# Designing an antibody against a DUF1330 protein

The target is a DUF1330 domain-containing protein from Pseudomonadota: MAAYLIADVDITDAAVFEEYRRDVPATEARYGGRYIARGGATKVLEGDWEPHRLVIVEFPNMASLMEWYDSPEYGRLKAIRERSARTRIIALEGMIPTD

The starting binder is an antibody Fv: VH: EVQLVQSGAEVKKPGESLKISCKGSGYTSTRDFIAWVRQMPGKGLEWMGMILPILSYTRYSPSFQGQVTISADKSITTAYLQWSSLKASDTAMYYCARDPDPPSHSLAYWGQGTLVTVSS VL: DIVMTQTPLSSPVTLGQPASISCRSSQSLLHSNGKNYLSWLQQRPGQPPRLLIYKASNRASGVPDRFSGSGAGTDFTLKISRVEAEDVGVYYCMQSLDFPYTFGGGTKVEIK

Here is the predicted structure of the unmutated complex.
Amino acid sequence: MAAYLIADVDITDAAVFEEYRRDVPATEARYGGRYIARGGATKVLEGDWEPHRLVIVEFPNMASLMEWYDSPEYGRLKAIRERSARTRIIALEGMIPTD
Amino acid sequence: EVQLVQSGAEVKKPGESLKISCKGSGYTSTRDFIAWVRQMPGKGLEWMGMILPILSYTRYSPSFQGQVTISADKSITTAYLQWSSLKASDTAMYYCARDPDPPSHSLAYWGQGTLVTVSS
Amino acid sequence: DIVMTQTPLSSPVTLGQPASISCRSSQSLLHSNGKNYLSWLQQRPGQPPRLLIYKASNRASGVPDRFSGSGAGTDFTLKISRVEAEDVGVYYCMQSLDFPYTFGGGTKVEIK
């Protein structure tokens, strides 16, 4: 079952955040992650959720996503993100394919 | 079995260019990072940098940034270490090493080494 | 860069006796996930390095149980419980917590 990292990122220091943006794809790729969406334009269709920068990364399974999140290579980048953005991040378990 | 096979020994003159290779065989993945490690004659080990072939993402030790180029051919899981202009001080043994997928955060597999000799 | 300091520089040992090698890092190698990102490598004469221990205490595949790693944070130890002739070589610690990865200066184990 695929798993999805979904992040809503409110960048507060663009110069510092660039260091995070530059290096984080390699850490995700190491654990099988691939971008589904990376800061694309959004339209609010209903409700009052207005995301800032929305990022979706697909991992092969929840275990791989959690191994990435808990990895030392991501840990240093997480610190950079925390001092340069306000974020809300979830891990979402995907569906088992039905045939 | 996983094996890393490096290109053969090189004897060069200062100012010449050189590209040495490290090819994975057996089970290998483009999500493995491949590191280059220098060992000068009679000295210890120095981590030079790495590449993640699937993204061509490189990181260099500050001591080697701008001194060498690390690259990869993803289609054959081969990494390269290049000099544009060799110096006598580049005389050393050069190893490639691999941290596999899934990551062990170690250098679990090593090539046999490539001896590079740079002399007038 | 994280500086790795090994002692002793040389460890002459009688066959069958223990050997102990120390490694100290300039900053903690303990990640918030509870793991220490420290490896031990063996380089026999004329050979490439070989992984012995990863994440401080885990033996790599095919490594005899006479090799053990211990320690946490900034202080780590490799022990060989009974040195055999094949254990002659140079031993390195390496940190993999942060780039660039860095090595200790090495400890030469030899039979006296």

The site is mostly helical. The heavy chain covers the target stretch from R22 to R34, while the light chain and heavy H105 meet a second stretch from E67 to R76. Binder residues are marked heavy or light and numbered sequentially along each chain, not by an antibody scheme.

All structures and binding effects here are computed, not measured.

## Trial 1: heavy P103L + light Y37R

Once these edits are made, the binder is predicted to grip about as tightly as the starting design, which remains the working design. Heavy P103 rests against target R30 and Y31; leucine meets target Y31 and E67 instead. Light 37 trades packing on target P72 for a salt bridge to E67. The pose also changes, and neither edit can be judged alone.

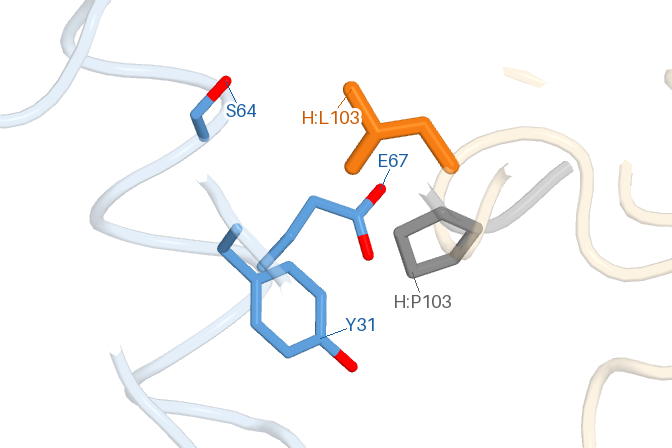
Heavy P103L near target Y31, S64 and E67, with the old binder overlaid on the new pose, the old side chain gray, the new orange and the target blue. The close-ups each come from a single predicted structure, whose polar contacts are dashed; the description keeps to bonds found in a majority of the models.

## Trial 2: heavy P103T

Heavy P103T is predicted to reduce affinity sharply. Proline lies against target R30 and Y31, but the threonine variant cannot be placed reliably on the target. Proline's ring may help shape CDR-H3, though there are no trustworthy new contacts to test that idea.

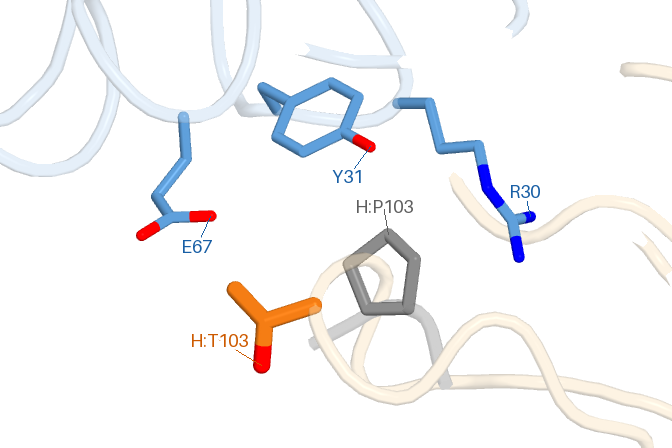
Heavy P103T with target R30, Y31 and E67.

## Trial 3: heavy R31N

When heavy R31N is introduced, the modelled complex is about as tight, and arginine stays. Asparagine keeps the backbone hydrogen bond to target R30 and swaps packing on G32 for a bond to the A29 backbone. Heavy H105 also loses contact with target P72. The gains and losses may roughly cancel.

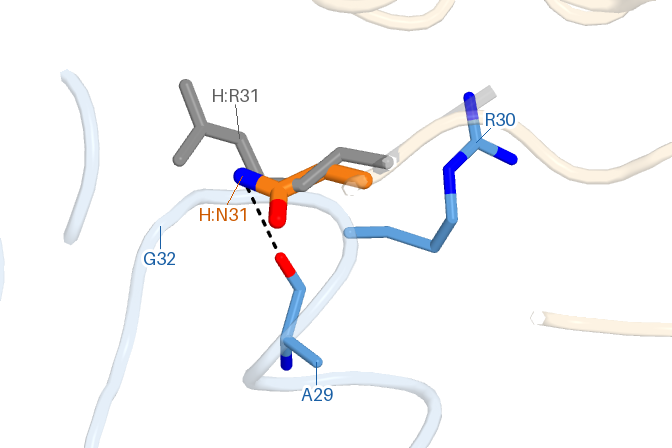
Heavy R31N with target A29, R30 and G32.

## Trial 4: heavy F33Y + light S96M

In a word, the prediction for this pair is better, and both edits enter the working design. Heavy F33 only grazes target R30, whereas tyrosine settles against it, as aromatic rings often do with arginine. Light 96 hardly reaches target P72 before or after. The contacts point toward the tyrosine, but the credit cannot be divided.

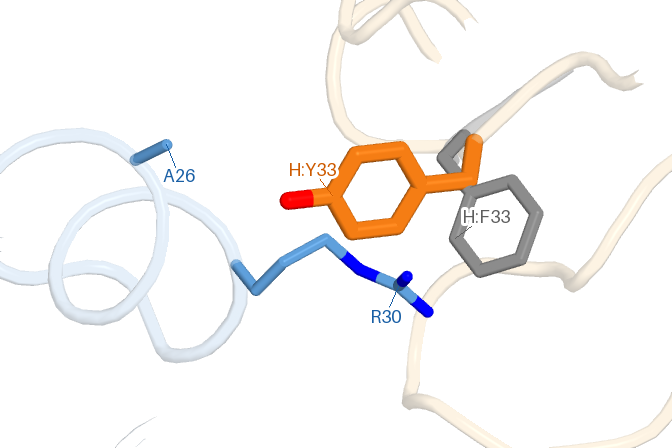
Heavy F33Y with target A26 and R30.

## Trial 5: heavy D101Q

With heavy D101Q, the binder is expected to grip more tightly, and the edit is kept. Aspartate makes only glancing contact with target R30. Glutamine is longer and can donate a hydrogen bond, and its new bond to the R30 backbone plausibly explains the gain. Nearby, heavy R31 gains packing on target G32, and heavy D99 takes over from heavy L52 against target R30.

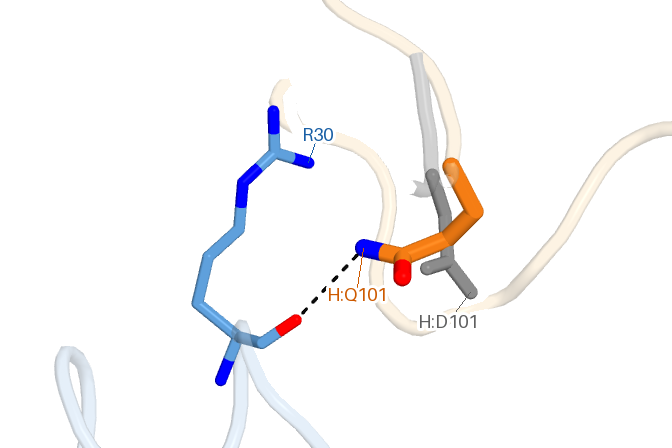
Heavy D101Q with target R30.

## Trial 6: light Y37S

Light Y37S is computed to be a strongly affinity-reducing edit. Tyrosine lies against target P72, while serine makes no lasting target contact, and heavy D99 loses its packing on target R30. Serine is probably too short to cover the proline or to find another partner, as arginine does in trial 1.

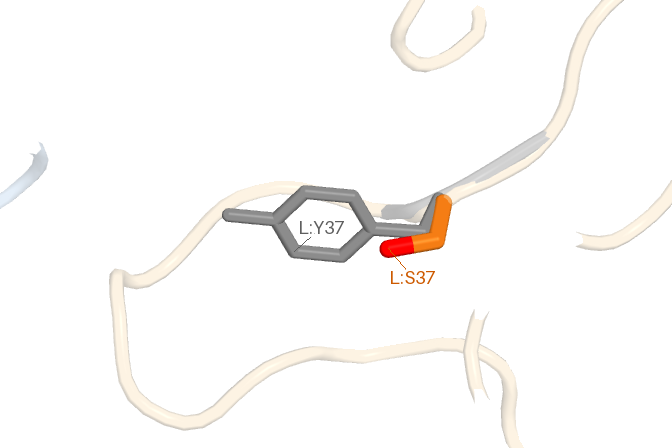
Light Y37S, with the old binder overlaid on the new pose and no target residue near enough to draw.

## Trial 7: light Y37F

When light Y37F is introduced, the predicted complex is weaker. Phenylalanine sits against target P72 as tyrosine does, so the contacts do not explain the loss. The penalty is smaller than with serine, suggesting that the ring and the hydroxyl each contribute in this pose.

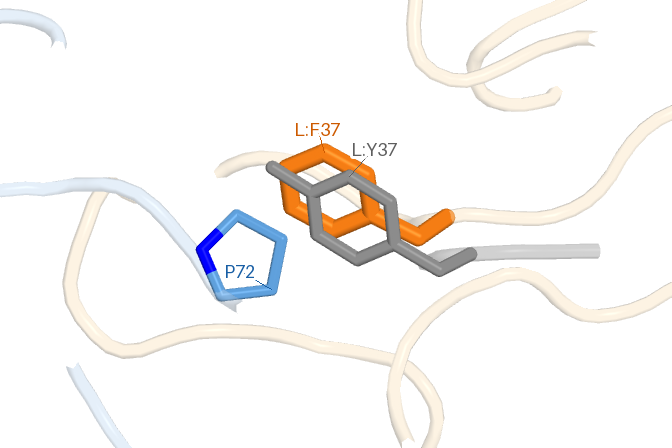
Light Y37F with target P72.

## Trial 8: heavy H105Q

The short verdict on heavy H105Q is far worse predicted binding. Histidine hydrogen-bonds to target Y31 and E73 and leans on E73. Glutamine keeps the E73 bond, shifts its packing to P72 and loses the Y31 bond. The rigid histidine ring may be better at bridging the two stretches of the site.

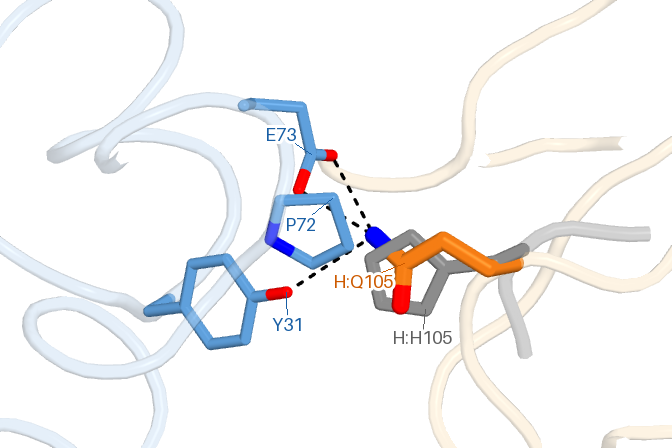
Heavy H105Q with target Y31, P72 and E73.

## Trial 9: heavy D99S

Once heavy D99S is made, the binder is predicted to hold on far more loosely. Aspartate engages target R30 through a salt bridge, packing and a backbone hydrogen bond. Serine keeps the backbone bond and adds one from its hydroxyl, but this apparently cannot replace the charge pairing and close fit.

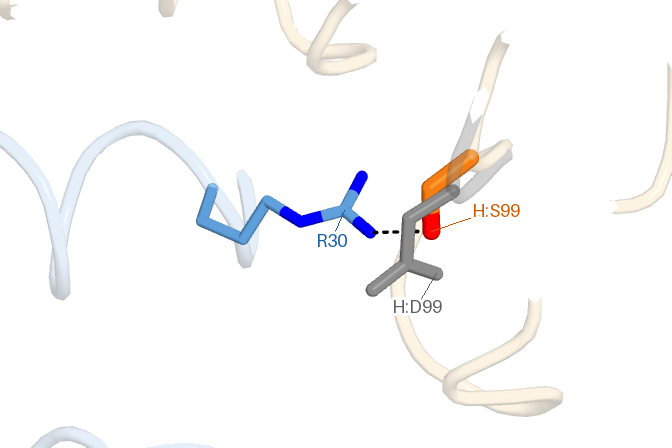
Heavy D99S with target R30.

## Trial 10: heavy Y57Q

Heavy Y57Q greatly lowers the computed affinity. Tyrosine hydrogen-bonds to target D23 and lies across D23 and A26. Glutamine retains only the A26 contact, and light H31 also comes away from target S71. Tyrosine seems to suit this helix because its ring covers the surface while positioning a donor for the carboxylate.

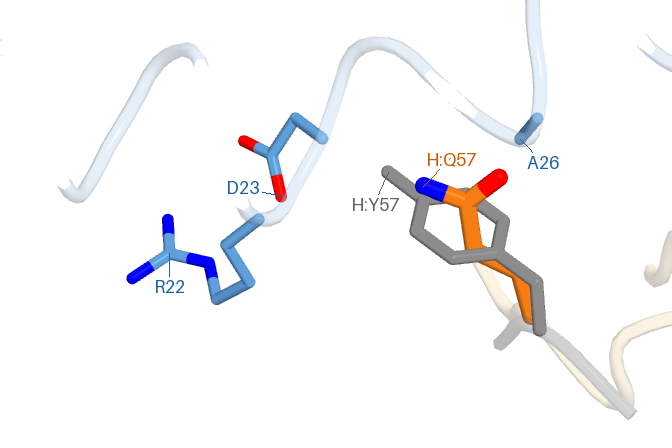
Heavy Y57Q with target R22, D23 and A26.

## Trial 11: heavy D99Q

With heavy D99Q, the modelled complex is much weaker. Of aspartate's contacts with target R30, only the backbone bond survives. Heavy P103 also leaves target R30 and Y31, while heavy P102 picks up the latter. Both a short and a long neutral side chain fare badly at heavy 99, which suggests that the negative charge matters.

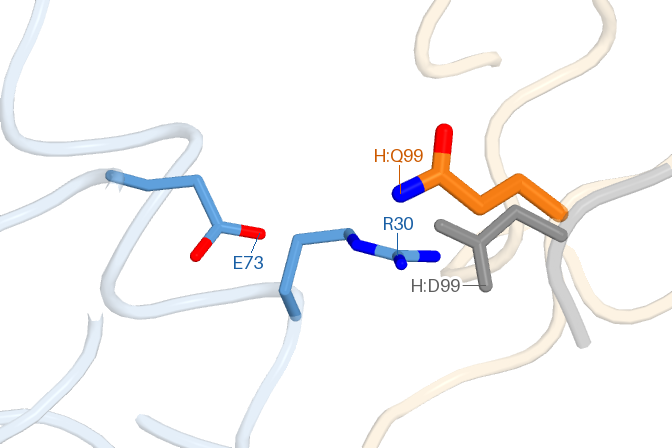
Heavy D99Q with target R30 and E73.

## Trial 12: light H31Y

Summed up in a word, light H31Y is predicted to be better, and it joins the working design. Tyrosine gives up histidine's hydrogen bond to the target D70 backbone but stays against S71 and P72. Light L97 now reaches target P72, heavy L52 replaces heavy D99 in packing on target R30, and heavy L55 leaves target A29. Fuller enclosure of the proline may outweigh the losses.

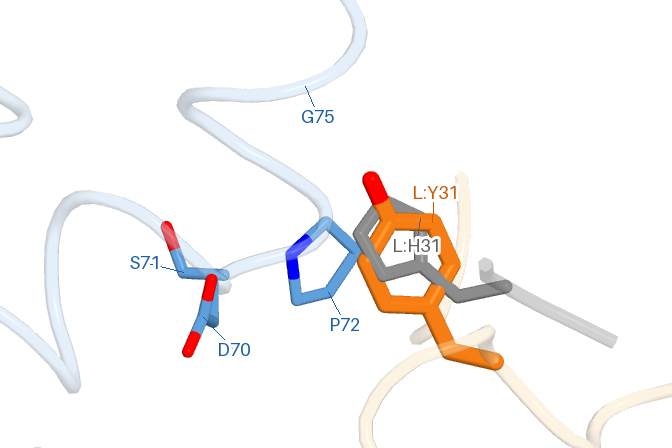
Light H31Y with target D70, S71, P72 and G75.

## Trial 13: heavy P103T

Made on the current working design, heavy P103T is expected to loosen the grip. Proline's contacts with target R30 and Y31 vanish, and threonine forms no stable substitute. Heavy L55 regains target A29, but heavy L52 loses target R30 and heavy H105 loses its bond to target Y31. Position 103 seems to need nonpolar packing, which leucine also supplies in trial 1.

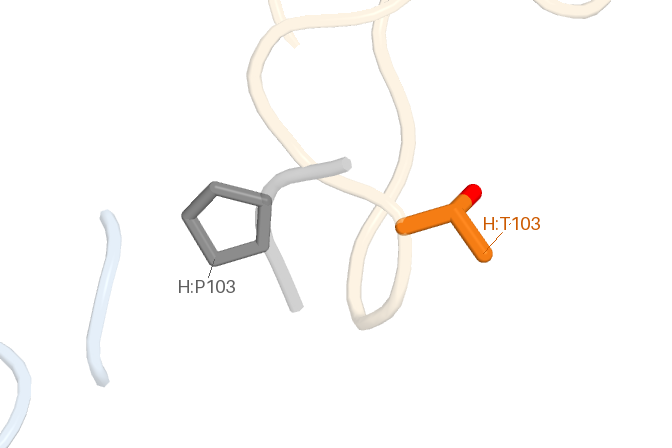
Heavy P103T, with the old binder overlaid on the new pose and no target residue near enough to draw.

## Trial 14: light D98Q

Light D98Q is predicted to be roughly affinity-neutral and is not kept. The salt bridge to target R76 disappears, and glutamine finds no steady partner. Light F99 also leaves target R76, while heavy H105 trades its bond to target Y31 for packing on E73. This salt bridge appears far more dispensable than the one at heavy D99.

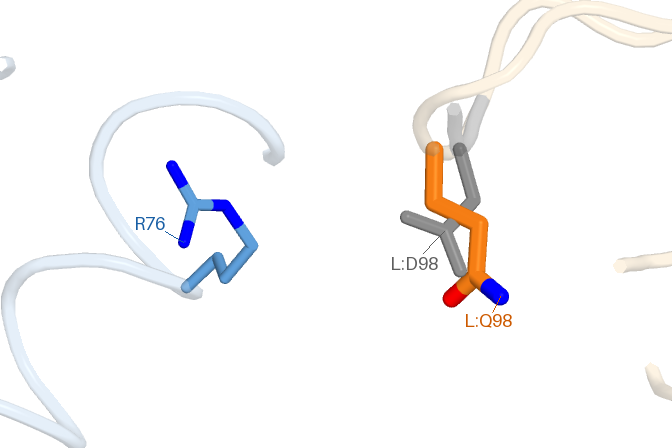
Light D98Q with target R76.

## Trial 15: heavy R31W

When heavy R31W is introduced, the computed complex is weaker. In the working design, arginine hydrogen-bonds to the target backbone at A29 and G33 and rests on G32. Tryptophan keeps only the backbone bond to target R30, and the heavy Q101 bond moves from target R30 to A29. A bulky ring probably reaches these carbonyls less readily than arginine or asparagine can.

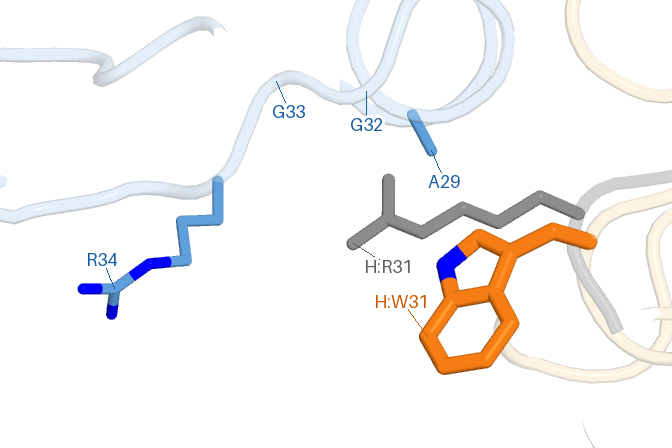
Heavy R31W with target A29, G32, G33 and R34.

## Trial 16: heavy L52Y

In brief, the prediction for heavy L52Y is far worse. Tyrosine preserves leucine's contacts with target A26 and R30, and adds packing on A29 and a bond to its backbone. However, heavy R31 loses its bonds to target A29 and G33. The larger ring may crowd its neighbor, so new contacts need not mean a better interface.

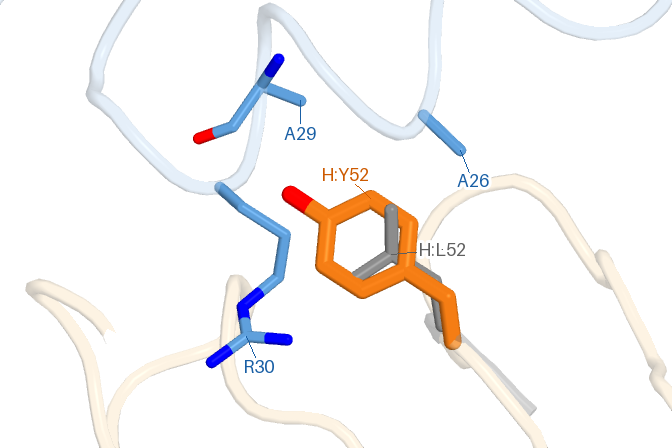
Heavy L52Y with target A26, A29 and R30.

## The final design and what the target wants

The best design carries heavy F33Y + heavy D101Q + light H31Y + light S96M: VH: EVQLVQSGAEVKKPGESLKISCKGSGYTSTRDYIAWVRQMPGKGLEWMGMILPILSYTRYSPSFQGQVTISADKSITTAYLQWSSLKASDTAMYYCARDPQPPSHSLAYWGQGTLVTVSS VL: DIVMTQTPLSSPVTLGQPASISCRSSQSLLYSNGKNYLSWLQQRPGQPPRLLIYKASNRASGVPDRFSGSGAGTDFTLKISRVEAEDVGVYYCMQMLDFPYTFGGGTKVEIK

It is predicted to bind far better than the starting design, and its interface is modelled with confidence.

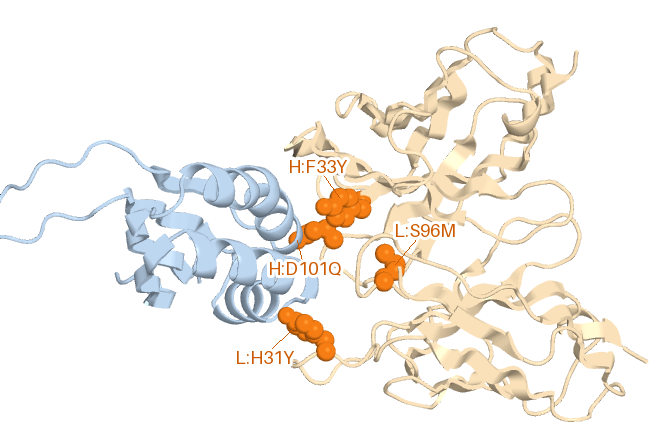
The final complex, with the target pale blue, the binder pale orange and side chains that differ from the start as orange spheres.

The predictions favor a binder that surrounds target R30, with a negative charge at heavy 99, a glutamine donor at heavy 101 and nonpolar packing from proline at heavy 103. Heavy Y33 joins this cluster, though it is tested only alongside light M96. Nearby, they favor tyrosine at heavy 57 for target D23, a compact leucine at heavy 52, and a polar donor at heavy 31 for the target backbone. Histidine at heavy 105 links target Y31 and E73.

Around target P72, the predictions favor tyrosines at light 31 and 37, while the charge at light 98 appears optional. They argue against neutralizing heavy D99, putting threonine at heavy 103 or glutamine at heavy 57 or 105, trimming light Y37, and placing large aromatic rings at heavy 31 or 52.